Interviewer: Let's start with the two chains. Numbering simply runs along each one, so antibody schemes don't apply.
The target, ribosome-binding factor A from the Terrabacteria group: MAYGKAHLEAQLKRALAEEIQALEDPRLFLLTVEAVRLSKDGSVLSVYVEAFREEEGALRALSRAERRLVAALARRVRMRRLPRLEFLPWRASPA
The starting binder, a nanobody: EVQLVESGGGVVQPGGSLRLSCVASRITLGSSPTAWYRQTPGNQRDWLATIRPSGTTYYADSVKGRFTVSRDNAKNTVYLQMNSLRPEDTALYYCRDQIYGYWGQGTLVTVSS

Structure prediction before any mutation:
Amino acid sequence: MAYGKAHLEAQLKRALAEEIQALEDPRLFLLTVEAVRLSKDGSVLSVYVEAFREEEGALRALSRAERRLVAALARRVRMRRLPRLEFLPWRASPA
Amino acid sequence: EVQLVESGGGVVQPGGSLRLSCVASRITLGSSPTAWYRQTPGNQRDWLATIRPSGTTYYADSVKGRFTVSRDNAKNTVYLQMNSLRPEDTALYYCRDQIYGYWGQGTLVTVSS
């Protein structure tokens, strides 16, 4: 069974997208998770998002929810360690 | 494999109307927010409208009052009713599942006299 880093990142992206919408936070309703990238040592998950309204407020709401979102990821995806989450605008990442 | 298929595009005169459809297989559109976008050559996709699982809708200012998004859960289909069409509405129109990020292939709308 070959489960590479890309497969793990796809699992994390899907779980995170679902958990963000499950917060039912109006500031996040028009936000999409476009990509995630896990650091080599697994300590940081970079989460690239696009928000079509109120992006700064959406990013702040995500940061405030970090602990809840990490806990939700830990219940759904097996990881060697729990990362902290870094929320970034999608346009700050190459295409 | 998950597919989203847009249809209903075509050529229409200014002031005309079109209804676009987005039909999904292997995902349930009523379980995630579904959005419509459009794109012209050389530009980024522009968000137009979103319908949430609750049925609540949101619109970009550029289309508010002219476009209406709706969903028929029995047909696993999301619609975009486009009225009072203008030449600047000419674009390739896409639907997208907001949780999983799947895109359709797009359907072309041309508004010309």
How does that starting design sit?

Designer: Before that, one caution: every structure and every binding effect we discuss is computed, not measured. In the model, the binder covers a helix around K13 to Q21, the stretch from F29 to E34, and a loop at F52 and R53. Its framework residues Y37 and W47 pack on F52, with W47 also reaching L30 and R53. From CDR2, T50 packs on L30, Y58 on F29 and L30, and R52 on F29 while hydrogen-bonding to Q21. In CDR3, R96 forms a salt bridge with E34, Q98 hydrogen-bonds to the target's backbone at F29 and L31, I99 packs on the helix, and Y100 hydrogen-bonds to E18.

Interviewer: Take I99V first, a trim to a CDR3 side chain. What happens?

Designer: It ranks level with the starting design, which remains the working design. I99 packs on A17, E18 and Q21 of the target helix; V99 keeps only E18. Valine is smaller, which probably explains the reduced contact, but the predicted ranking doesn't register the loss.

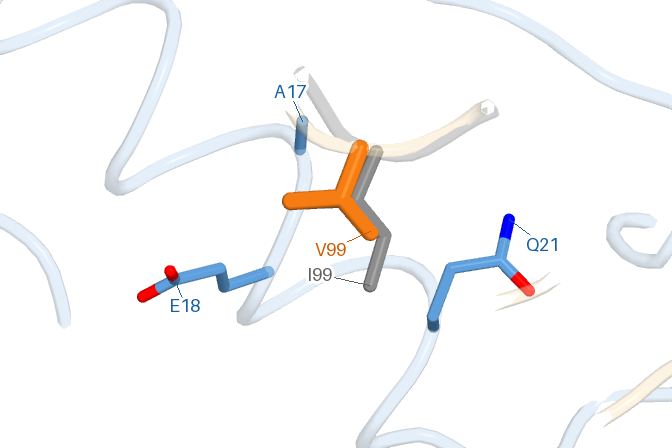
I99V, with the old side chain in gray, the new one in orange and target residues A17, E18 and Q21 in blue. Each close-up shows one of several predicted models, with close polar atoms joined by dashes; the text follows the consensus of the predictions, so the two can differ.

Interviewer: Now CDR2. R52K keeps the positive charge. Does that suffice?

Designer: No, this variant ranks far lower, and R52 stays. The arginine hydrogen-bonds to Q21 and packs on F29, whereas with K52 the prediction settles on no reliable pose. Charge alone evidently doesn't replace arginine here, perhaps because lysine's single amine offers fewer hydrogen-bonding options.

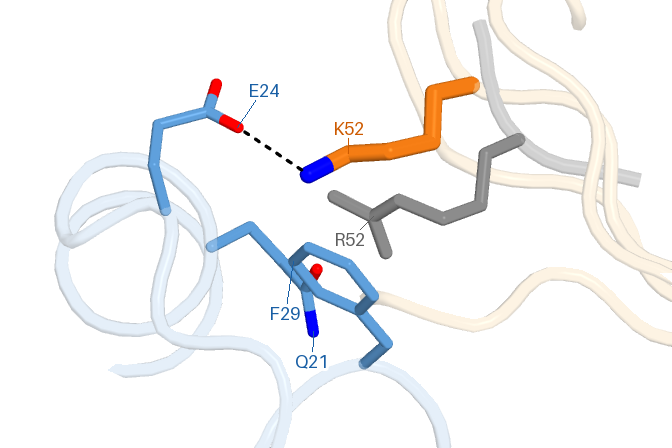
R52K, drawn with target residues Q21, E24 and F29.

Interviewer: And R52P, which removes the charge altogether?

Designer: It ranks lower, though not drastically, so the working design is unchanged. P52 still packs on F29 but loses the hydrogen bond to Q21, as its side chain has no polar group to offer. The whole pose shifts, and Y100 gains packing on E18, which doesn't make up the difference.

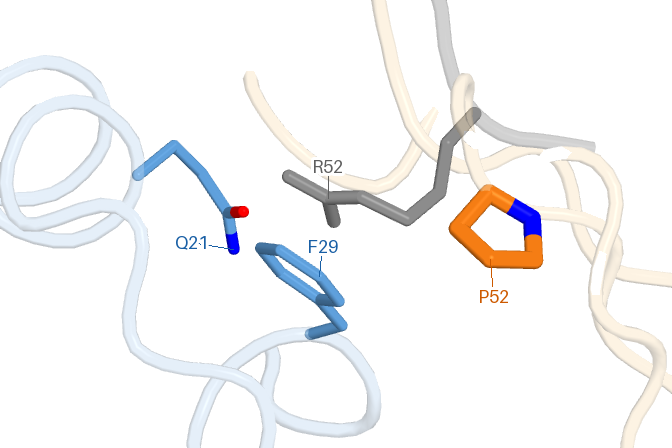
R52P, drawn with target residues Q21 and F29.

Interviewer: Y58R, also in CDR2, swaps an aromatic ring for a long charged chain. How does it fare?

Designer: It ranks far lower and isn't kept. Y58 packs on F29 and L30, a greasy patch of the target. With R58 no dependable pose emerges, plausibly because a charged group is a poor match for that patch.

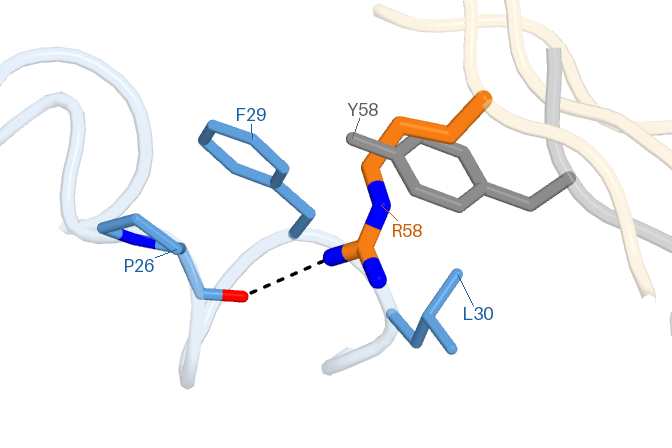
Y58R, drawn with target residues P26, F29 and L30.

Interviewer: What about the opposite charge there, Y58E?

Designer: That ranks lower too, so Y58 stays. E58 has only marginal contact with F29. Elsewhere R96 picks up T32 and a salt bridge with the target's E50, but W47 loses F52, T50 loses L30, and R52 loses its hydrogen bond to Q21. The likely reason is again a charge replacing an aromatic ring against hydrophobic residues.

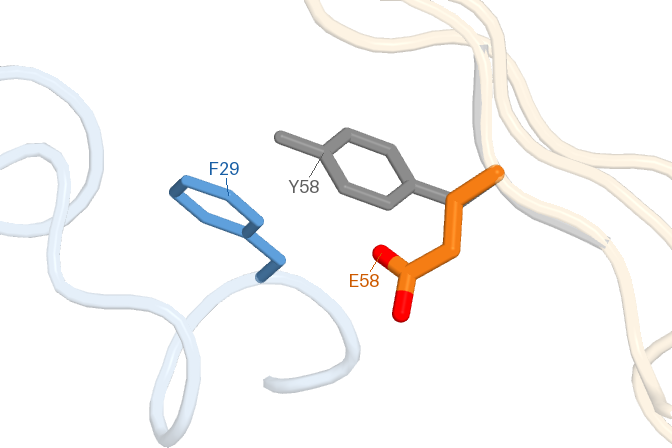
Y58E, with the old binder laid onto the new pose and target residue F29 drawn.

Interviewer: Back to position 52, with R52E. Does reversing the charge matter?

Designer: The variant ranks far lower, and the working design stands. The arginine's contacts with Q21 and F29 give way to a model without a trustworthy pose. Glutamate is shorter and oppositely charged, so it probably can't take over both roles.

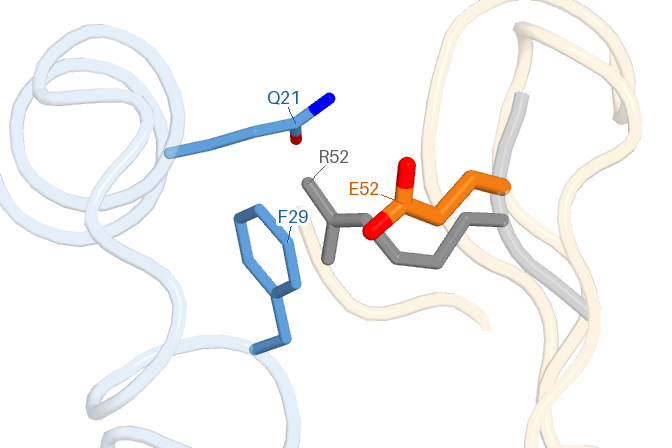
R52E, drawn with target residues Q21 and F29.

Interviewer: R52W would put a large aromatic ring near F29. Does it help?

Designer: It ranks far lower, and arginine is retained. Aromatic rings often pack well together, yet W52 yields no pose worth trusting. Its bulk may be hard to fit, but without a settled pose the contacts can't tell us.

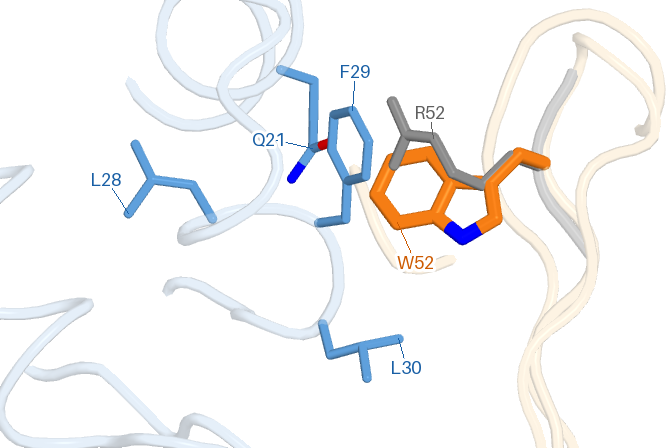
R52W, laid onto the earlier design's pose, with target residues Q21, L28, F29 and L30.

Interviewer: Position 99 again: I99L, the same atoms branched differently. Any effect?

Designer: This one ranks higher and becomes the working design. L99 packs on the same A17, E18 and Q21 as isoleucine did, while its neighbor Y100 now packs on E18 as well. Leucine's different shape may let the loop settle closer to the helix, though the contact changes are small.

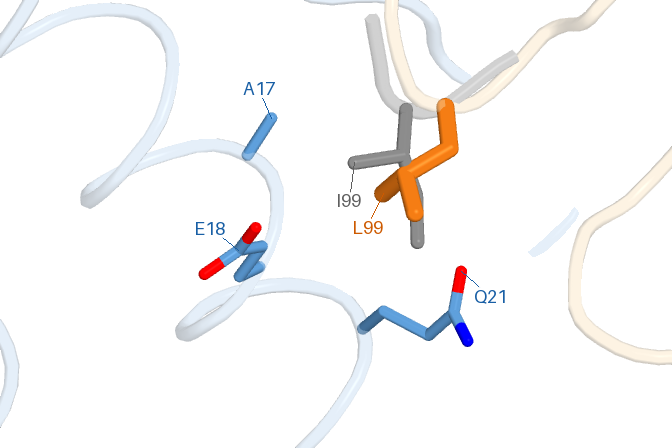
I99L, drawn with target residues A17, E18 and Q21.

Interviewer: With L99 in place, consider Y59K, at the end of CDR2.

Designer: It ranks about even, so the working design keeps Y59. Before and after, residue 59 makes a hydrogen bond to R53 through its own backbone. That contact doesn't depend on the side chain, which probably explains the tolerance.

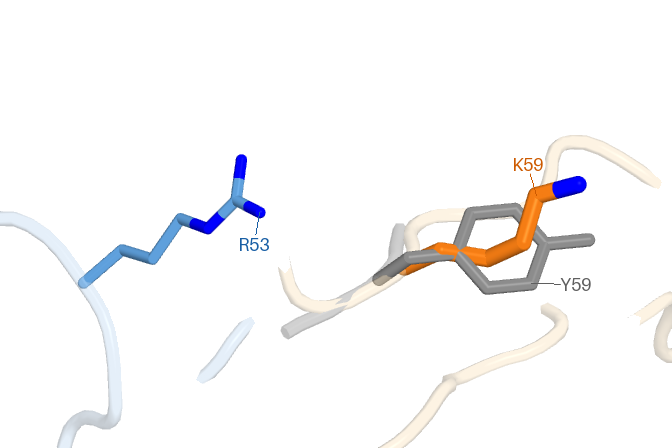
Y59K, drawn with target residue R53.

Interviewer: Y100I gives up a ring and a hydroxyl in CDR3. What is the cost?

Designer: A heavy one: it ranks far lower and is dropped. Y100 hydrogen-bonds to E18, packs on R14 and E18, and makes a backbone hydrogen bond to K13. I100 keeps only the packing on R14. Y59 also loses its bond to R53, and L99 its packing on Q21. Isoleucine's side chain can't hydrogen-bond, so losing the polar link to E18 is a likely part of the cost.

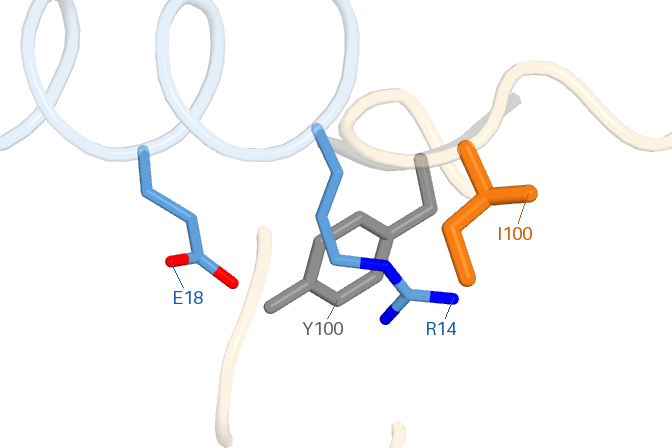
Y100I, drawn with target residues R14 and E18.

Interviewer: R52N is polar but short. Can it stand in for arginine?

Designer: It ranks far lower, so R52 remains. In the current model R52 packs on F29, and N52 scarcely reaches it. The shorter side chain is the simplest explanation.

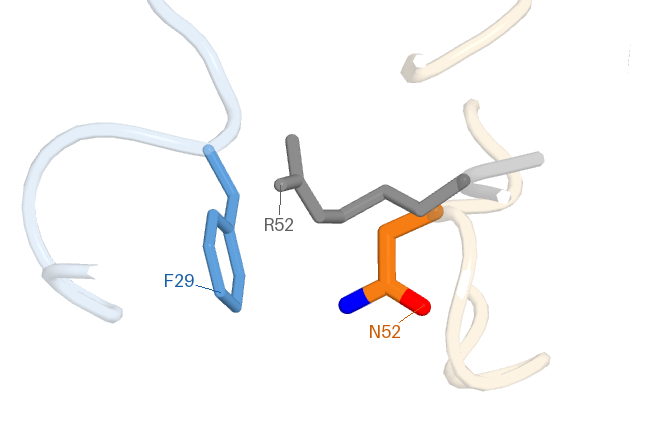
R52N, drawn with target residue F29.

Interviewer: And Y58S, which is small and uncharged?

Designer: Far lower in the ranking again, and Y58 is kept. The tyrosine packs on L30 in this model; S58 leaves no convincing pose. Serine is probably too small and polar to replace the ring's hydrophobic surface.

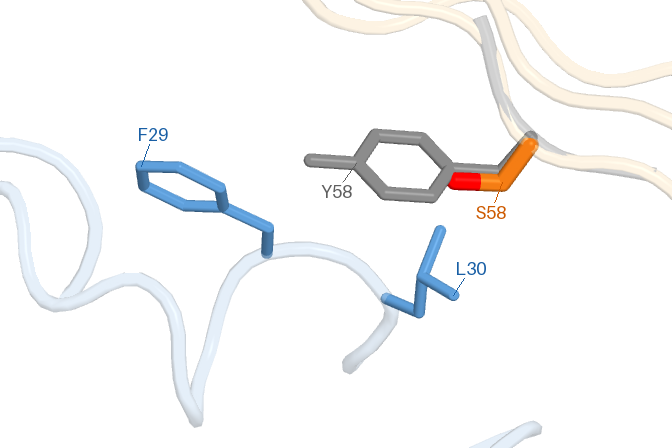
Y58S, laid onto the earlier design's pose, with target residues F29 and L30.

Interviewer: Next, G101L, at a CDR3 glycine. What does a side chain do there?

Designer: It ranks far higher and joins the working design. G101 has no steady contact with the target, while L101 packs on E34, and nearby Q98 now packs on T32. The inference is that a side chain fills space the glycine left unused.

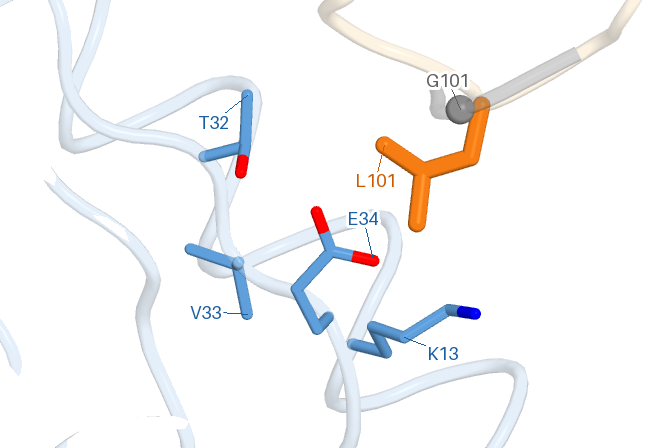
G101L, drawn with target residues K13, T32, V33 and E34.

Interviewer: So L101 is carried forward. Next to the same strand, how does Q98M do?

Designer: It ranks far lower and isn't adopted. M98 still packs on T32, Y58 gains F29, and L101 gains T32. Against that, S31 loses a backbone hydrogen bond to Q21, and L99 loses its packing on Q21. Methionine lacks glutamine's polar amide, which may matter, but these contacts don't fully account for so large a drop.

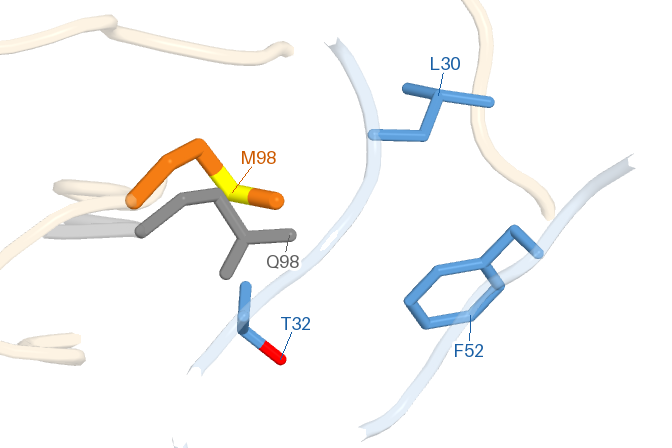
Q98M, drawn with target residues L30, T32 and F52.

Interviewer: P33T is in CDR1, where we haven't been yet. Does a polar residue find a partner?

Designer: It does, yet the variant ranks far lower and P33 stays. P33 only grazes Q21, whereas T33 hydrogen-bonds to it through both backbone and side chain. Meanwhile W47 trades F52 for F29, T50 trades L30 for F29, and R52 gives up a hydrogen bond to F29's backbone while packing on E24. Perhaps that rearrangement costs more than the new bonds return.

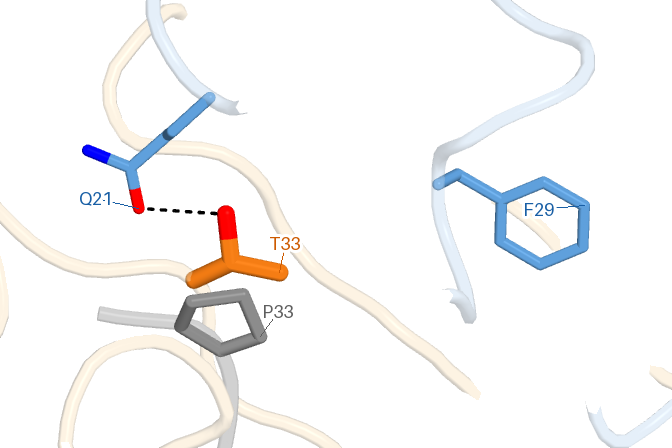
P33T, drawn with target residues Q21 and F29.

Interviewer: One residue earlier, S32V swaps a hydroxyl for a greasy side chain. Where does it land?

Designer: It ranks higher, and V32 enters the working design. Its own contact hardly changes, as both serine and valine only brush Q21. The visible gain is L101 packing on T32, but nothing here shows clearly how valine brings that about.

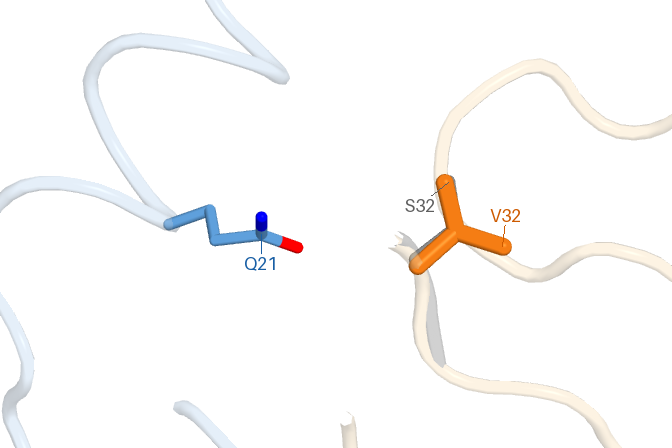
S32V, drawn with target residue Q21.

Interviewer: And L101G, which takes that leucine away again in the new background?

Designer: It ranks far lower, so L101 is retained. The leucine packs on T32 and E34; G101 touches nothing steadily. Q98 gains a backbone hydrogen bond to T32 but loses its packing there. Glycine's lack of a side chain is the likely reason.

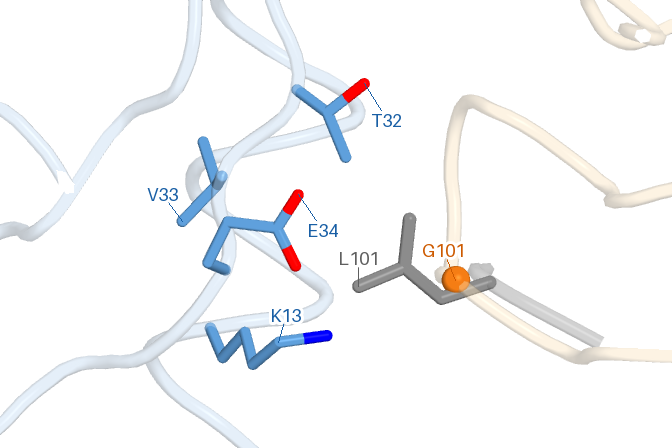
L101G, drawn with target residues K13, T32, V33 and E34.

Interviewer: That completes the set. Where does the working design end up?

Designer: The best design carries S32V, I99L and G101L, and ranks far higher than the start, with a confidently predicted interface.
The final binder: EVQLVESGGGVVQPGGSLRLSCVASRITLGSVPTAWYRQTPGNQRDWLATIRPSGTTYYADSVKGRFTVSRDNAKNTVYLQMNSLRPEDTALYYCRDQLYLYWGQGTLVTVSS

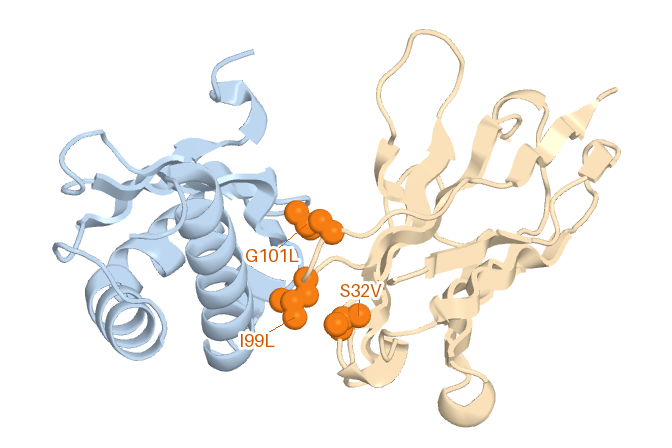
The whole final complex, with the target in pale blue, the binder in pale orange and the side chains that differ from the start as orange spheres.

Interviewer: So what does this target want from a binder?

Designer: The predictions favor a tyrosine at 58 against F29 and L30; arginine, glutamate and serine all rank lower, so avoid charged or small polar residues there. At 52 they favor arginine, which can pack on F29 and hydrogen-bond too. Lysine, proline, glutamate, tryptophan and asparagine all fall short, so neither charge, bulk nor polarity alone is enough.

In CDR3, leucine at 99 suits the helix face at A17, E18 and Q21 better than isoleucine or valine. Tyrosine at 100 pairs with E18, and isoleucine is a poor substitute. Leucine at 101 is favored over glycine in both backgrounds tested, packing near T32 and E34. Keep glutamine at 98 rather than methionine, though the reason is less clear.

In CDR1, proline at 33 is preferred to threonine, a warning that added hydrogen bonds don't guarantee a better ranking. Valine at 32 helps for reasons the contacts only hint at. Position 59 seems freer, since lysine ranks level there and the bond to R53 comes from the backbone. Y37, W47, T50 and R96 also line the modelled interface, with R96 facing E34's negative charge, but no edit tests them, so their importance remains an inference.